How does a small protein hold on to a surface where greasy, aromatic side chains lie among charged ones? It has to cover the oily groups without stranding the charges away from water. This site posed that problem on an ArnR1-like winged helix-turn-helix domain-containing protein from the TACK group, and the binder was an 88-residue minibinder.

Target sequence: MWWRLLKFKRSYYEIIYDILRFCVKPRRISGIAQHCNLNTVNAKKYLEELTRKGLIKKIDDSYITSEKGFEYLKAFEEFYRLLFA

Starting binder: QNITEELFEKALELIEKLAGDNSDFYKEILIKLVLFFFLPYDDDPYDEEEYEELEEELEKKVEKMDEEQLKKAIKELLKIFIFYLSNQ

The predicted pose of the binder on its target:
Amino acid sequence: MWWRLLKFKRSYYEIIYDILRFCVKPRRISGIAQHCNLNTVNAKKYLEELTRKGLIKKIDDSYITSEKGFEYLKAFEEFYRLLFA
Amino acid sequence: QNITEELFEKALELIEKLAGDNSDFYKEILIKLVLFFFLPYDDDPYDEEEYEELEEELEKKVEKMDEEQLKKAIKELLKIFIFYLSNQ
Repeated sequence: MWWRLLKFKRSYYEIIYDILRFCVKPRRISGIAQHCNLNTVNAKKYLEELTRKGLIKKIDDSYITSEKGFEYLKAFEEFYRLLFA
Repeated sequence: QNITEELFEKALELIEKLAGDNSDFYKEILIKLVLFFFLPYDDDPYDEEEYEELEEELEKKVEKMDEEQLKKAIKELLKIFIFYLSNQ
């Protein structure tokens, strides 16, 4: 991902990708925050929004990427392949 | 079939109708969509110099893409904007 070397800050859509990609296996909020380099307040805000939009599911205290979330991942990855591969 | 999918297909049809045979129109649309896609999040002020560099690299890459690649890239970004995150 050559363009990432030119840009040090993530966009909103890239942050969503990082969260959904990590949560293909069940993850807790502290692990998500740490892995995605987010503070806990922002991680909670993203997870609530993603749950509301149906991109991620909350099961007990864990989050797992939904079928719709996998479609987001596929669209993101195909777009990157077309533009940057 | 849902209504969102119908709106998505109509948006693609409109873009193709407006573009006609003009591949430069597809390139311009794609560049604008990608620049919007990579805007920093609200609490991170963007660096104009970094954005100019990104735009320059985009122009080089997009110039090499054929019409099918341009349409497909636009289609994938519109899915993200319309289907998955329309209410941000």

Nothing was measured at the bench: every structure was computed, and every effect was judged from a model's assessment of the interface.

At the start, binder F37 and F38 in helix 2 lay against aromatic target residues, including Y13, F79 and Y80. Binder helix 4 ran from target L82 toward Y72 and K68. Each mutant was built on the working design, the best one so far, and compared with it.

The first mutant changed A to S at position 73 and L to Q at position 77, and computed binding fell sharply. Binder A73 had rested on target L82, and L77 on target F79. Polar replacements probably suited these nonpolar partners poorly, though the mutant could not be placed reliably enough to show new contacts.

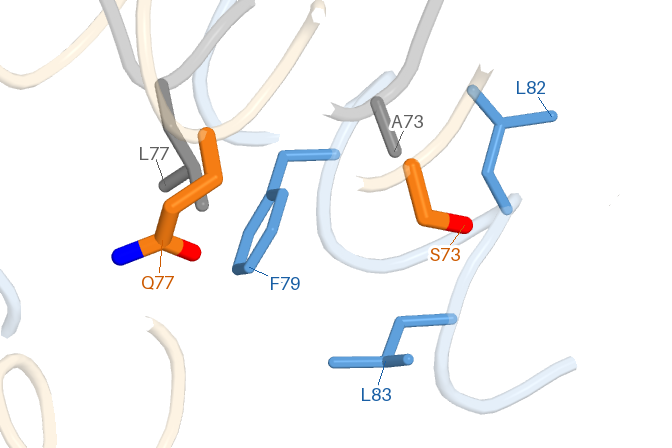
A to S at position 73 and L to Q at position 77 near target F79, L82 and L83, with old side chains gray, new ones orange and target residues blue. Each close-up shows one of several predicted models, with close polar atoms joined by dashes; the text counts only contacts that most of the models share.

Changing E to A at position 50 and E to K at position 76 was predicted to be harmful. Binder E50 had only grazed the target, while E76 lay against target A75, E78 and F79. A lysine near E78 might seem attractive, but the model found no convincing arrangement, leaving the loss unexplained.

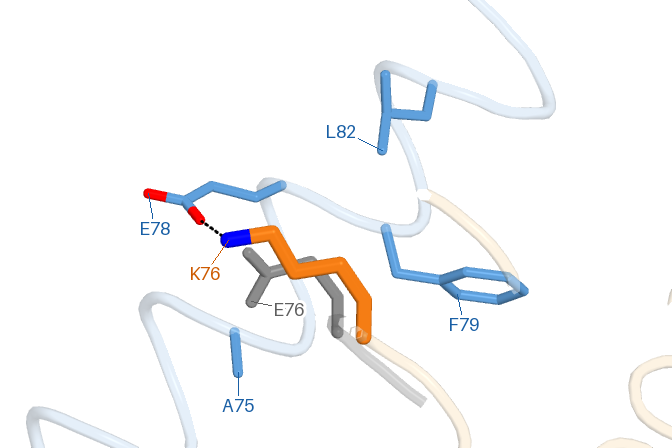
E to K at position 76, with target A75, E78, F79 and L82.

With F to N at position 37 and L to M at position 85, computed binding went down. Binder F37 had nestled among target Y13, F76, F79 and Y80, and L85 had touched target Y13 and Y72. The new placement was uncertain. A small amide cannot fill the space of a phenyl ring, making position 37 the likelier cause.

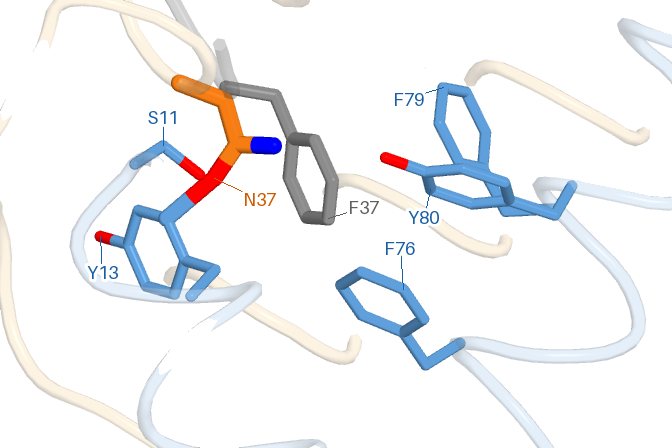
F to N at position 37, with target S11, Y13, F76, F79 and Y80.

E to M at position 57, together with F to D at position 83, was predicted to be severely damaging. Binder E57 had leaned on target W2, and F83 had brushed target K68. No dependable model of the complex emerged, and these sparse old contacts did not account for so large a loss.

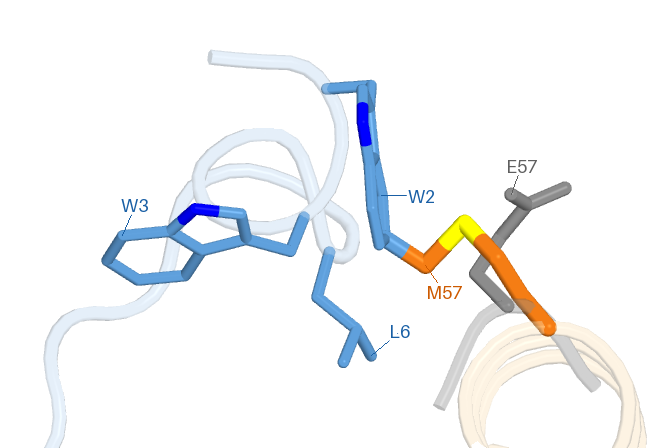
E to M at position 57, with target W2, W3 and L6.

The next mutant changed K to E at position 61 and F to I at position 83, and computed binding went up. Binder residue 61 went from skimming target L83 to lying on F84. Binder I83 settled against target K68, E71 and Y72, with a backbone hydrogen bond to K68, so a branched aliphatic group seemed to fit better than the ring. Elsewhere, binder Y46 and E50 engaged target K9. Both changes entered the working design.

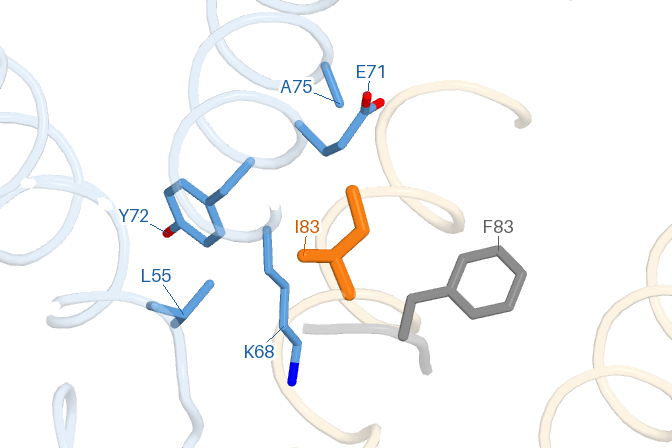
F to I at position 83, with target L55, K68, E71, Y72 and A75.

Y to P at position 41 and Y to L at position 46 were predicted to be harmless. In this binder loop, residue 41 traded target Y12 and Y46 for I15. Binder residue 46 gave up target F8 and its hydrogen bond to K9, and met L6. A new backbone hydrogen bond between binder L39 and target Y12 may have compensated. As with every tie, the working design stayed as it was.

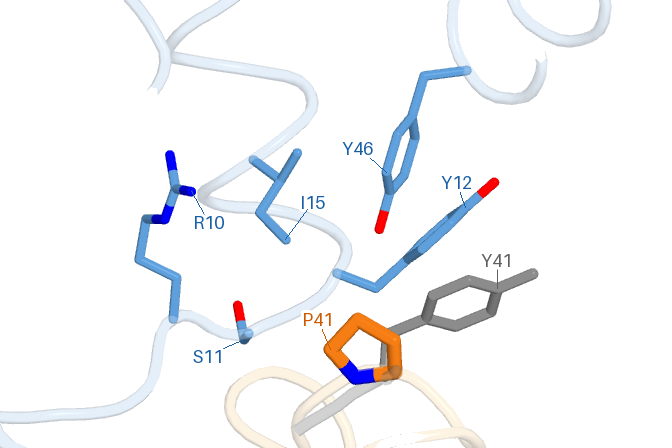
Y to P at position 41, with target R10, S11, Y12, I15 and Y46.

Computed binding held level after E to D at position 61 and K to R at position 72. Binder D61 still reached target F84, while R72 kept target L82 and added a salt bridge to E78. Exposed ion pairs compete with water, which may be why this one brought no evident gain.

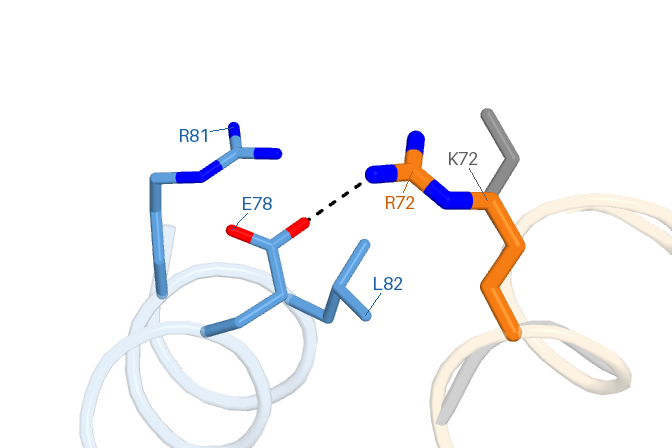
K to R at position 72, with target E78, R81 and L82.

A mutant with F to M at position 38 and Y to Q at position 41 was predicted to be damaging. Binder residue 38 kept target E14 but lost F79 and Y80, and residue 41 kept target Y12 but lost Y46. Polar links to target K9 also disappeared. Losing both rings may have loosened this stretch, though their separate effects were unknown.

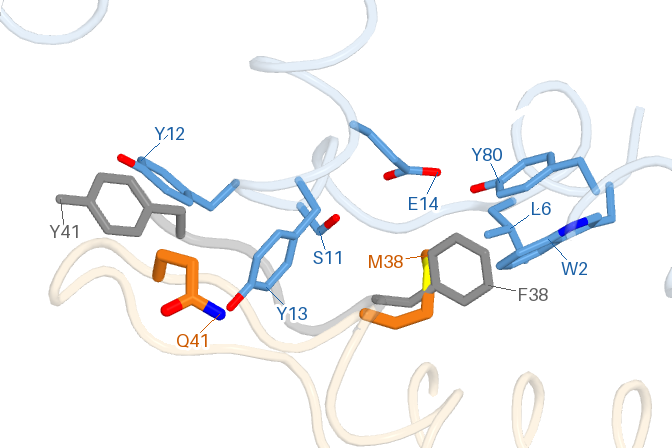
F to M at position 38 and Y to Q at position 41, with target Y12, Y13, E14 and Y80.

E to K at position 61, paired with S to L at position 86, lowered computed binding. The restored lysine touched target W2 and L83 instead of F84. Binder S86 had hydrogen-bonded to target K68 through both backbone and side chain, whereas L86 found no lasting partner. Binder I83 lost its backbone bond to K68 too.

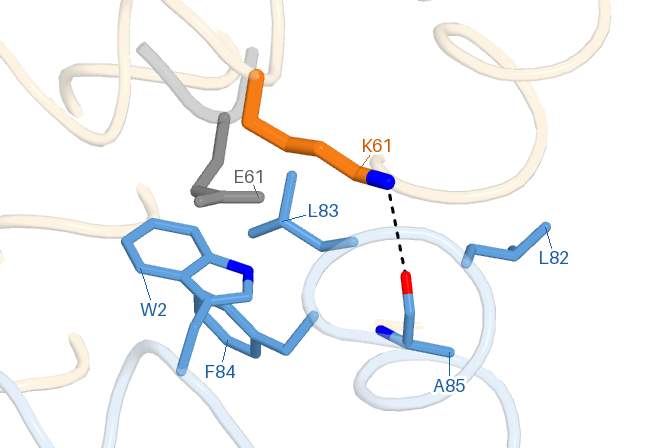
E to K at position 61, with target W2, L82, L83 and F84.

E to K at position 61 with S to V at position 86 was predicted to be tolerated. Binder K61 again met target W2 and L83, but V86 preserved the backbone hydrogen bond to target K68. Since only position 86 differed from the preceding mutant, leucine was implicated in that loss. The backbone bond apparently mattered more than serine's hydroxyl.

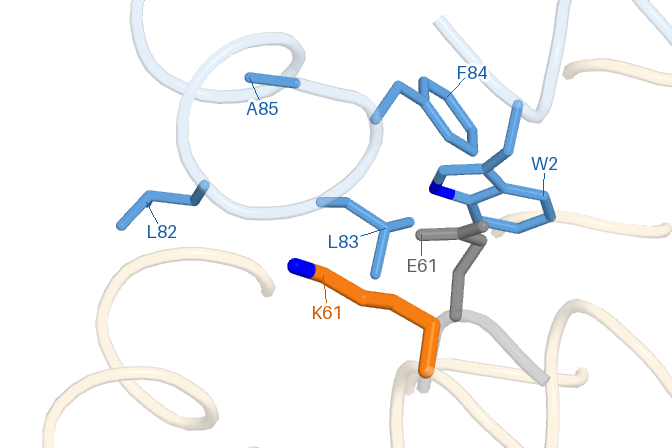
E to K at position 61, with target W2, L83 and F84.

Y to A at position 84, L to N at position 85 and N to P at position 87 were together predicted to be advantageous. Binder Y84 had been hydrogen-bonded to target Y12 and E49, with its ring against I16, K53 and L55. The much smaller A84 sat on target Y13 and Y72 and bonded through its backbone to K53. Binder residues 85 and 87, previously marginal, gained hydrogen bonds: N85 to target Y13, and the P87 backbone to target K68. Shedding bulk may have let the helix end seat better. All three changes were carried forward.

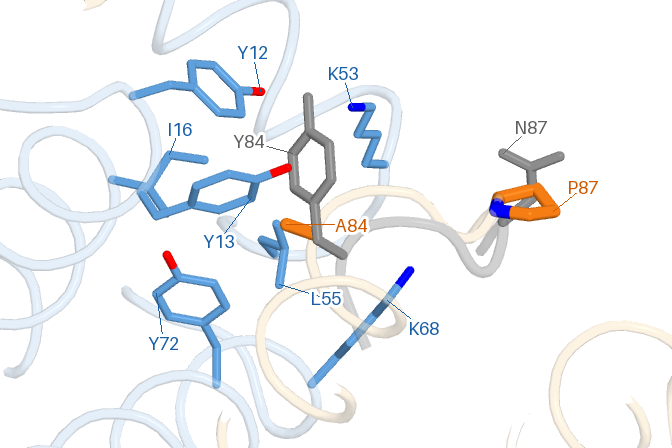
Y to A at position 84 and N to P at position 87, with target Y12, Y13, K53, K68 and Y72.

After F to M at position 81 and Q to N at position 88, computed binding was essentially unchanged. Binder M81 stayed on target Y13, and N88 on target K53 and G54. Each replacement kept the broad character of the original, nonpolar or amide, which apparently sufficed.

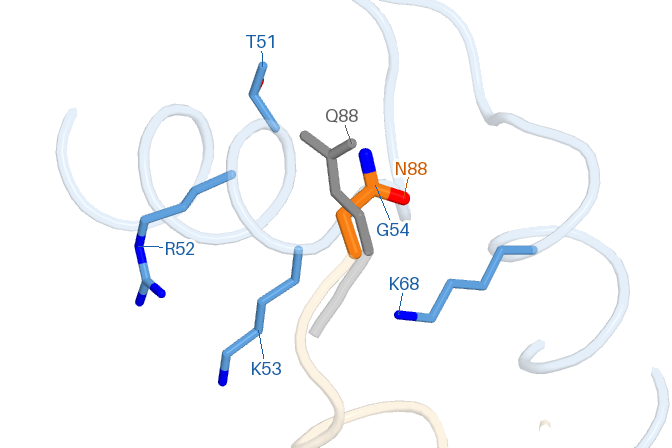
Q to N at position 88, with target R52, K53, G54 and K68.

Combining V to A at position 34, L to W at position 39 and L to K at position 77 sent computed binding far down. Binder residue 34 largely withdrew from target F79, and residue 39 remained peripheral, near target S11 and Y12. Binder K77 still lay on target F79, putting a charge beside a nonpolar ring. Both polar replacements of L77 had now accompanied large losses, making it a suspect, though it was never changed alone.

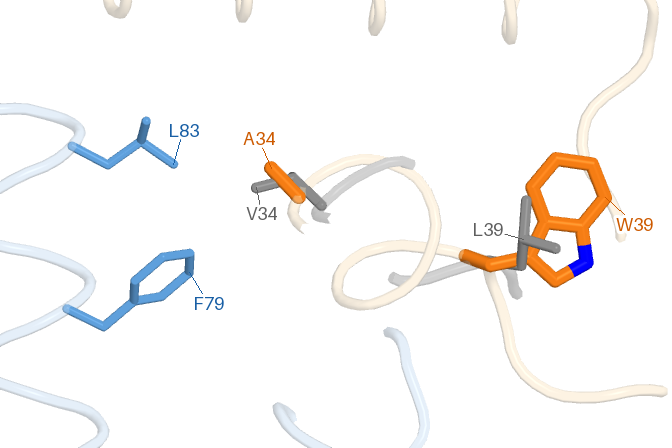
V to A at position 34 and L to W at position 39, with target F79 and L83.

V to S at position 34 and E to Q at position 76 were predicted to be helpful. Binder S34 hardly reached target F79, suggesting that valine's contact was dispensable. Binder Q76 retained target E78 and F79 and added A75, while binder F37 gained target S11 and F76. Removing a negative charge beside E78 may have eased repulsion, but the earlier lysine mutant gave no support for going positive. The working design took both changes.

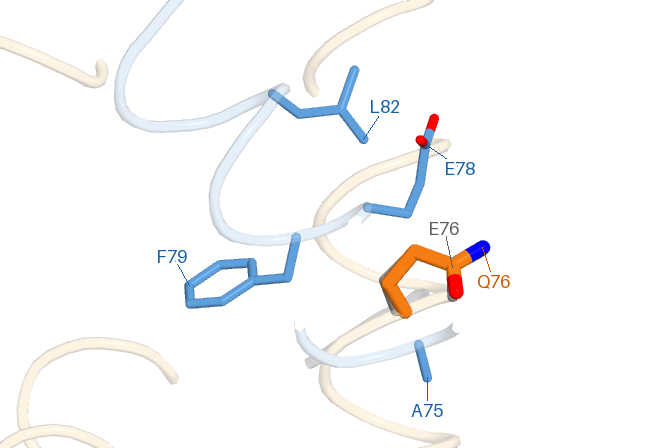
E to Q at position 76, with target A75, E78, F79 and L82.

Computed binding dropped with F to Y at position 37 and L to I at position 39. Binder Y37 kept the same aromatic neighbours and the backbone bond to target S11, and I39 stayed at the fringe, although binder F36 lost target Y13. The contacts explained little, but burying a hydroxyl in that aromatic cluster could have been costly.

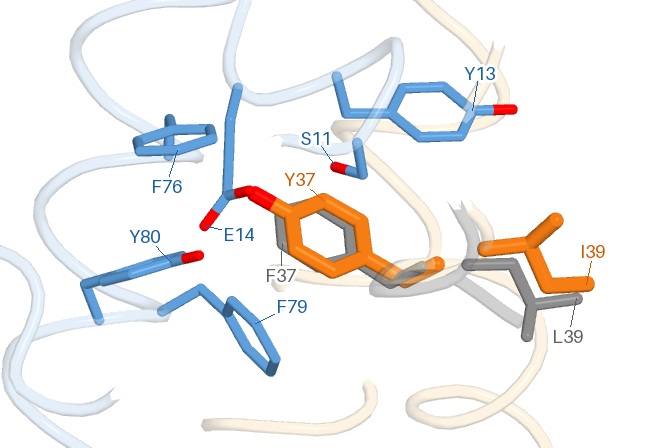
F to Y at position 37 and L to I at position 39, with target S11, Y13, F76, F79 and Y80.

E to I at position 57 and F to M at position 81 made no appreciable difference to computed binding. Binder I57 lay on target F8 as the glutamate had, and M81 again covered target Y13. Position 57 could evidently accept a nonpolar residue here, which cast suspicion on D83 in the earlier mutant carrying M57.

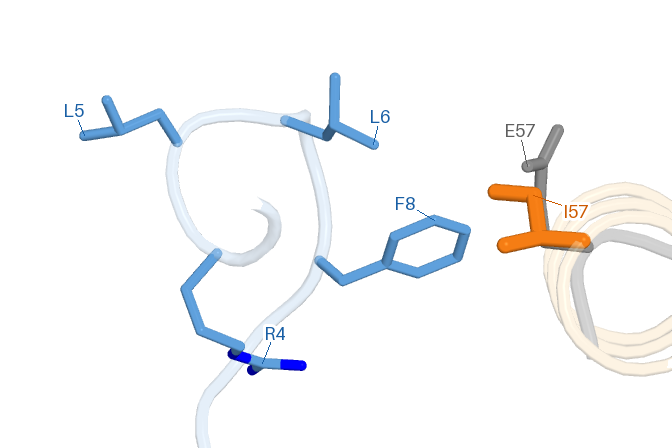
E to I at position 57, with target R4, L5, L6 and F8.

A mutant with F to M at position 38, L to M at position 39 and Q to N at position 88 was predicted to be tolerated. Binder residue 38 lost target E14, F79, Y80 and L83, keeping F84. Binder M39 remained peripheral, while N88 drew closer to target K53 and G54. New bonds from binder D42 to target K45 and Y46 may have offset the loss, so the ring at 38 was not always required.

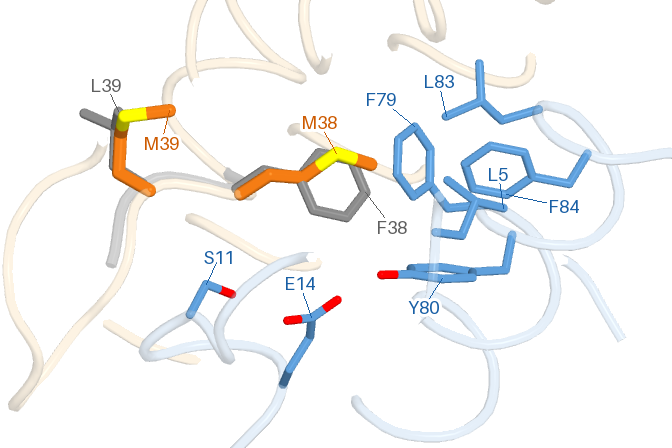
F to M at position 38 and L to M at position 39, with target S11, E14, F79, Y80, L83 and F84.

The best design overall was the one formed by the changes at positions 34 and 76, carrying S34, E61, Q76, I83, A84, N85 and P87. Its computed binding was far above that of the start, and its interface was modelled with confidence.

Final binder: QNITEELFEKALELIEKLAGDNSDFYKEILIKLSLFFFLPYDDDPYDEEEYEELEEELEKEVEKMDEEQLKKAIKQLLKIFIIANSPQ

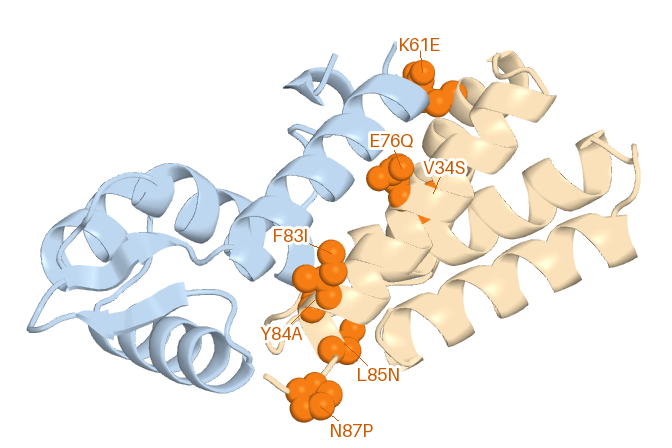
The whole final complex, with the target pale blue, the binder pale orange and side chains that differ from the start as orange spheres.

For this target, the predictions favor a nonpolar centre over target Y13, F76, F79 and Y80. Binder F37 and I80 covered it, flanked by F38, by L77 on target F79 and by A73 on target L82. They favor phenylalanine at 37 and leucine at 77, while methionine could serve at 81 and, in one setting, at 38.

Toward the binder's end, they favor isoleucine at 83 against target Y72, a small residue at 84, asparagine at 85 to bond with target Y13, and proline at 87, with the backbone able to reach target K53 and K68. Neutral glutamine at 76 and serine at 34 were favored as a pair. Positions 57, 61 and 72 and the loop tyrosines allowed some variety.

The predictions argue against leucine at 86 and, less certainly because those changes never came alone, against polar groups at 37 or 77, lysine at 76 and aspartate at 83.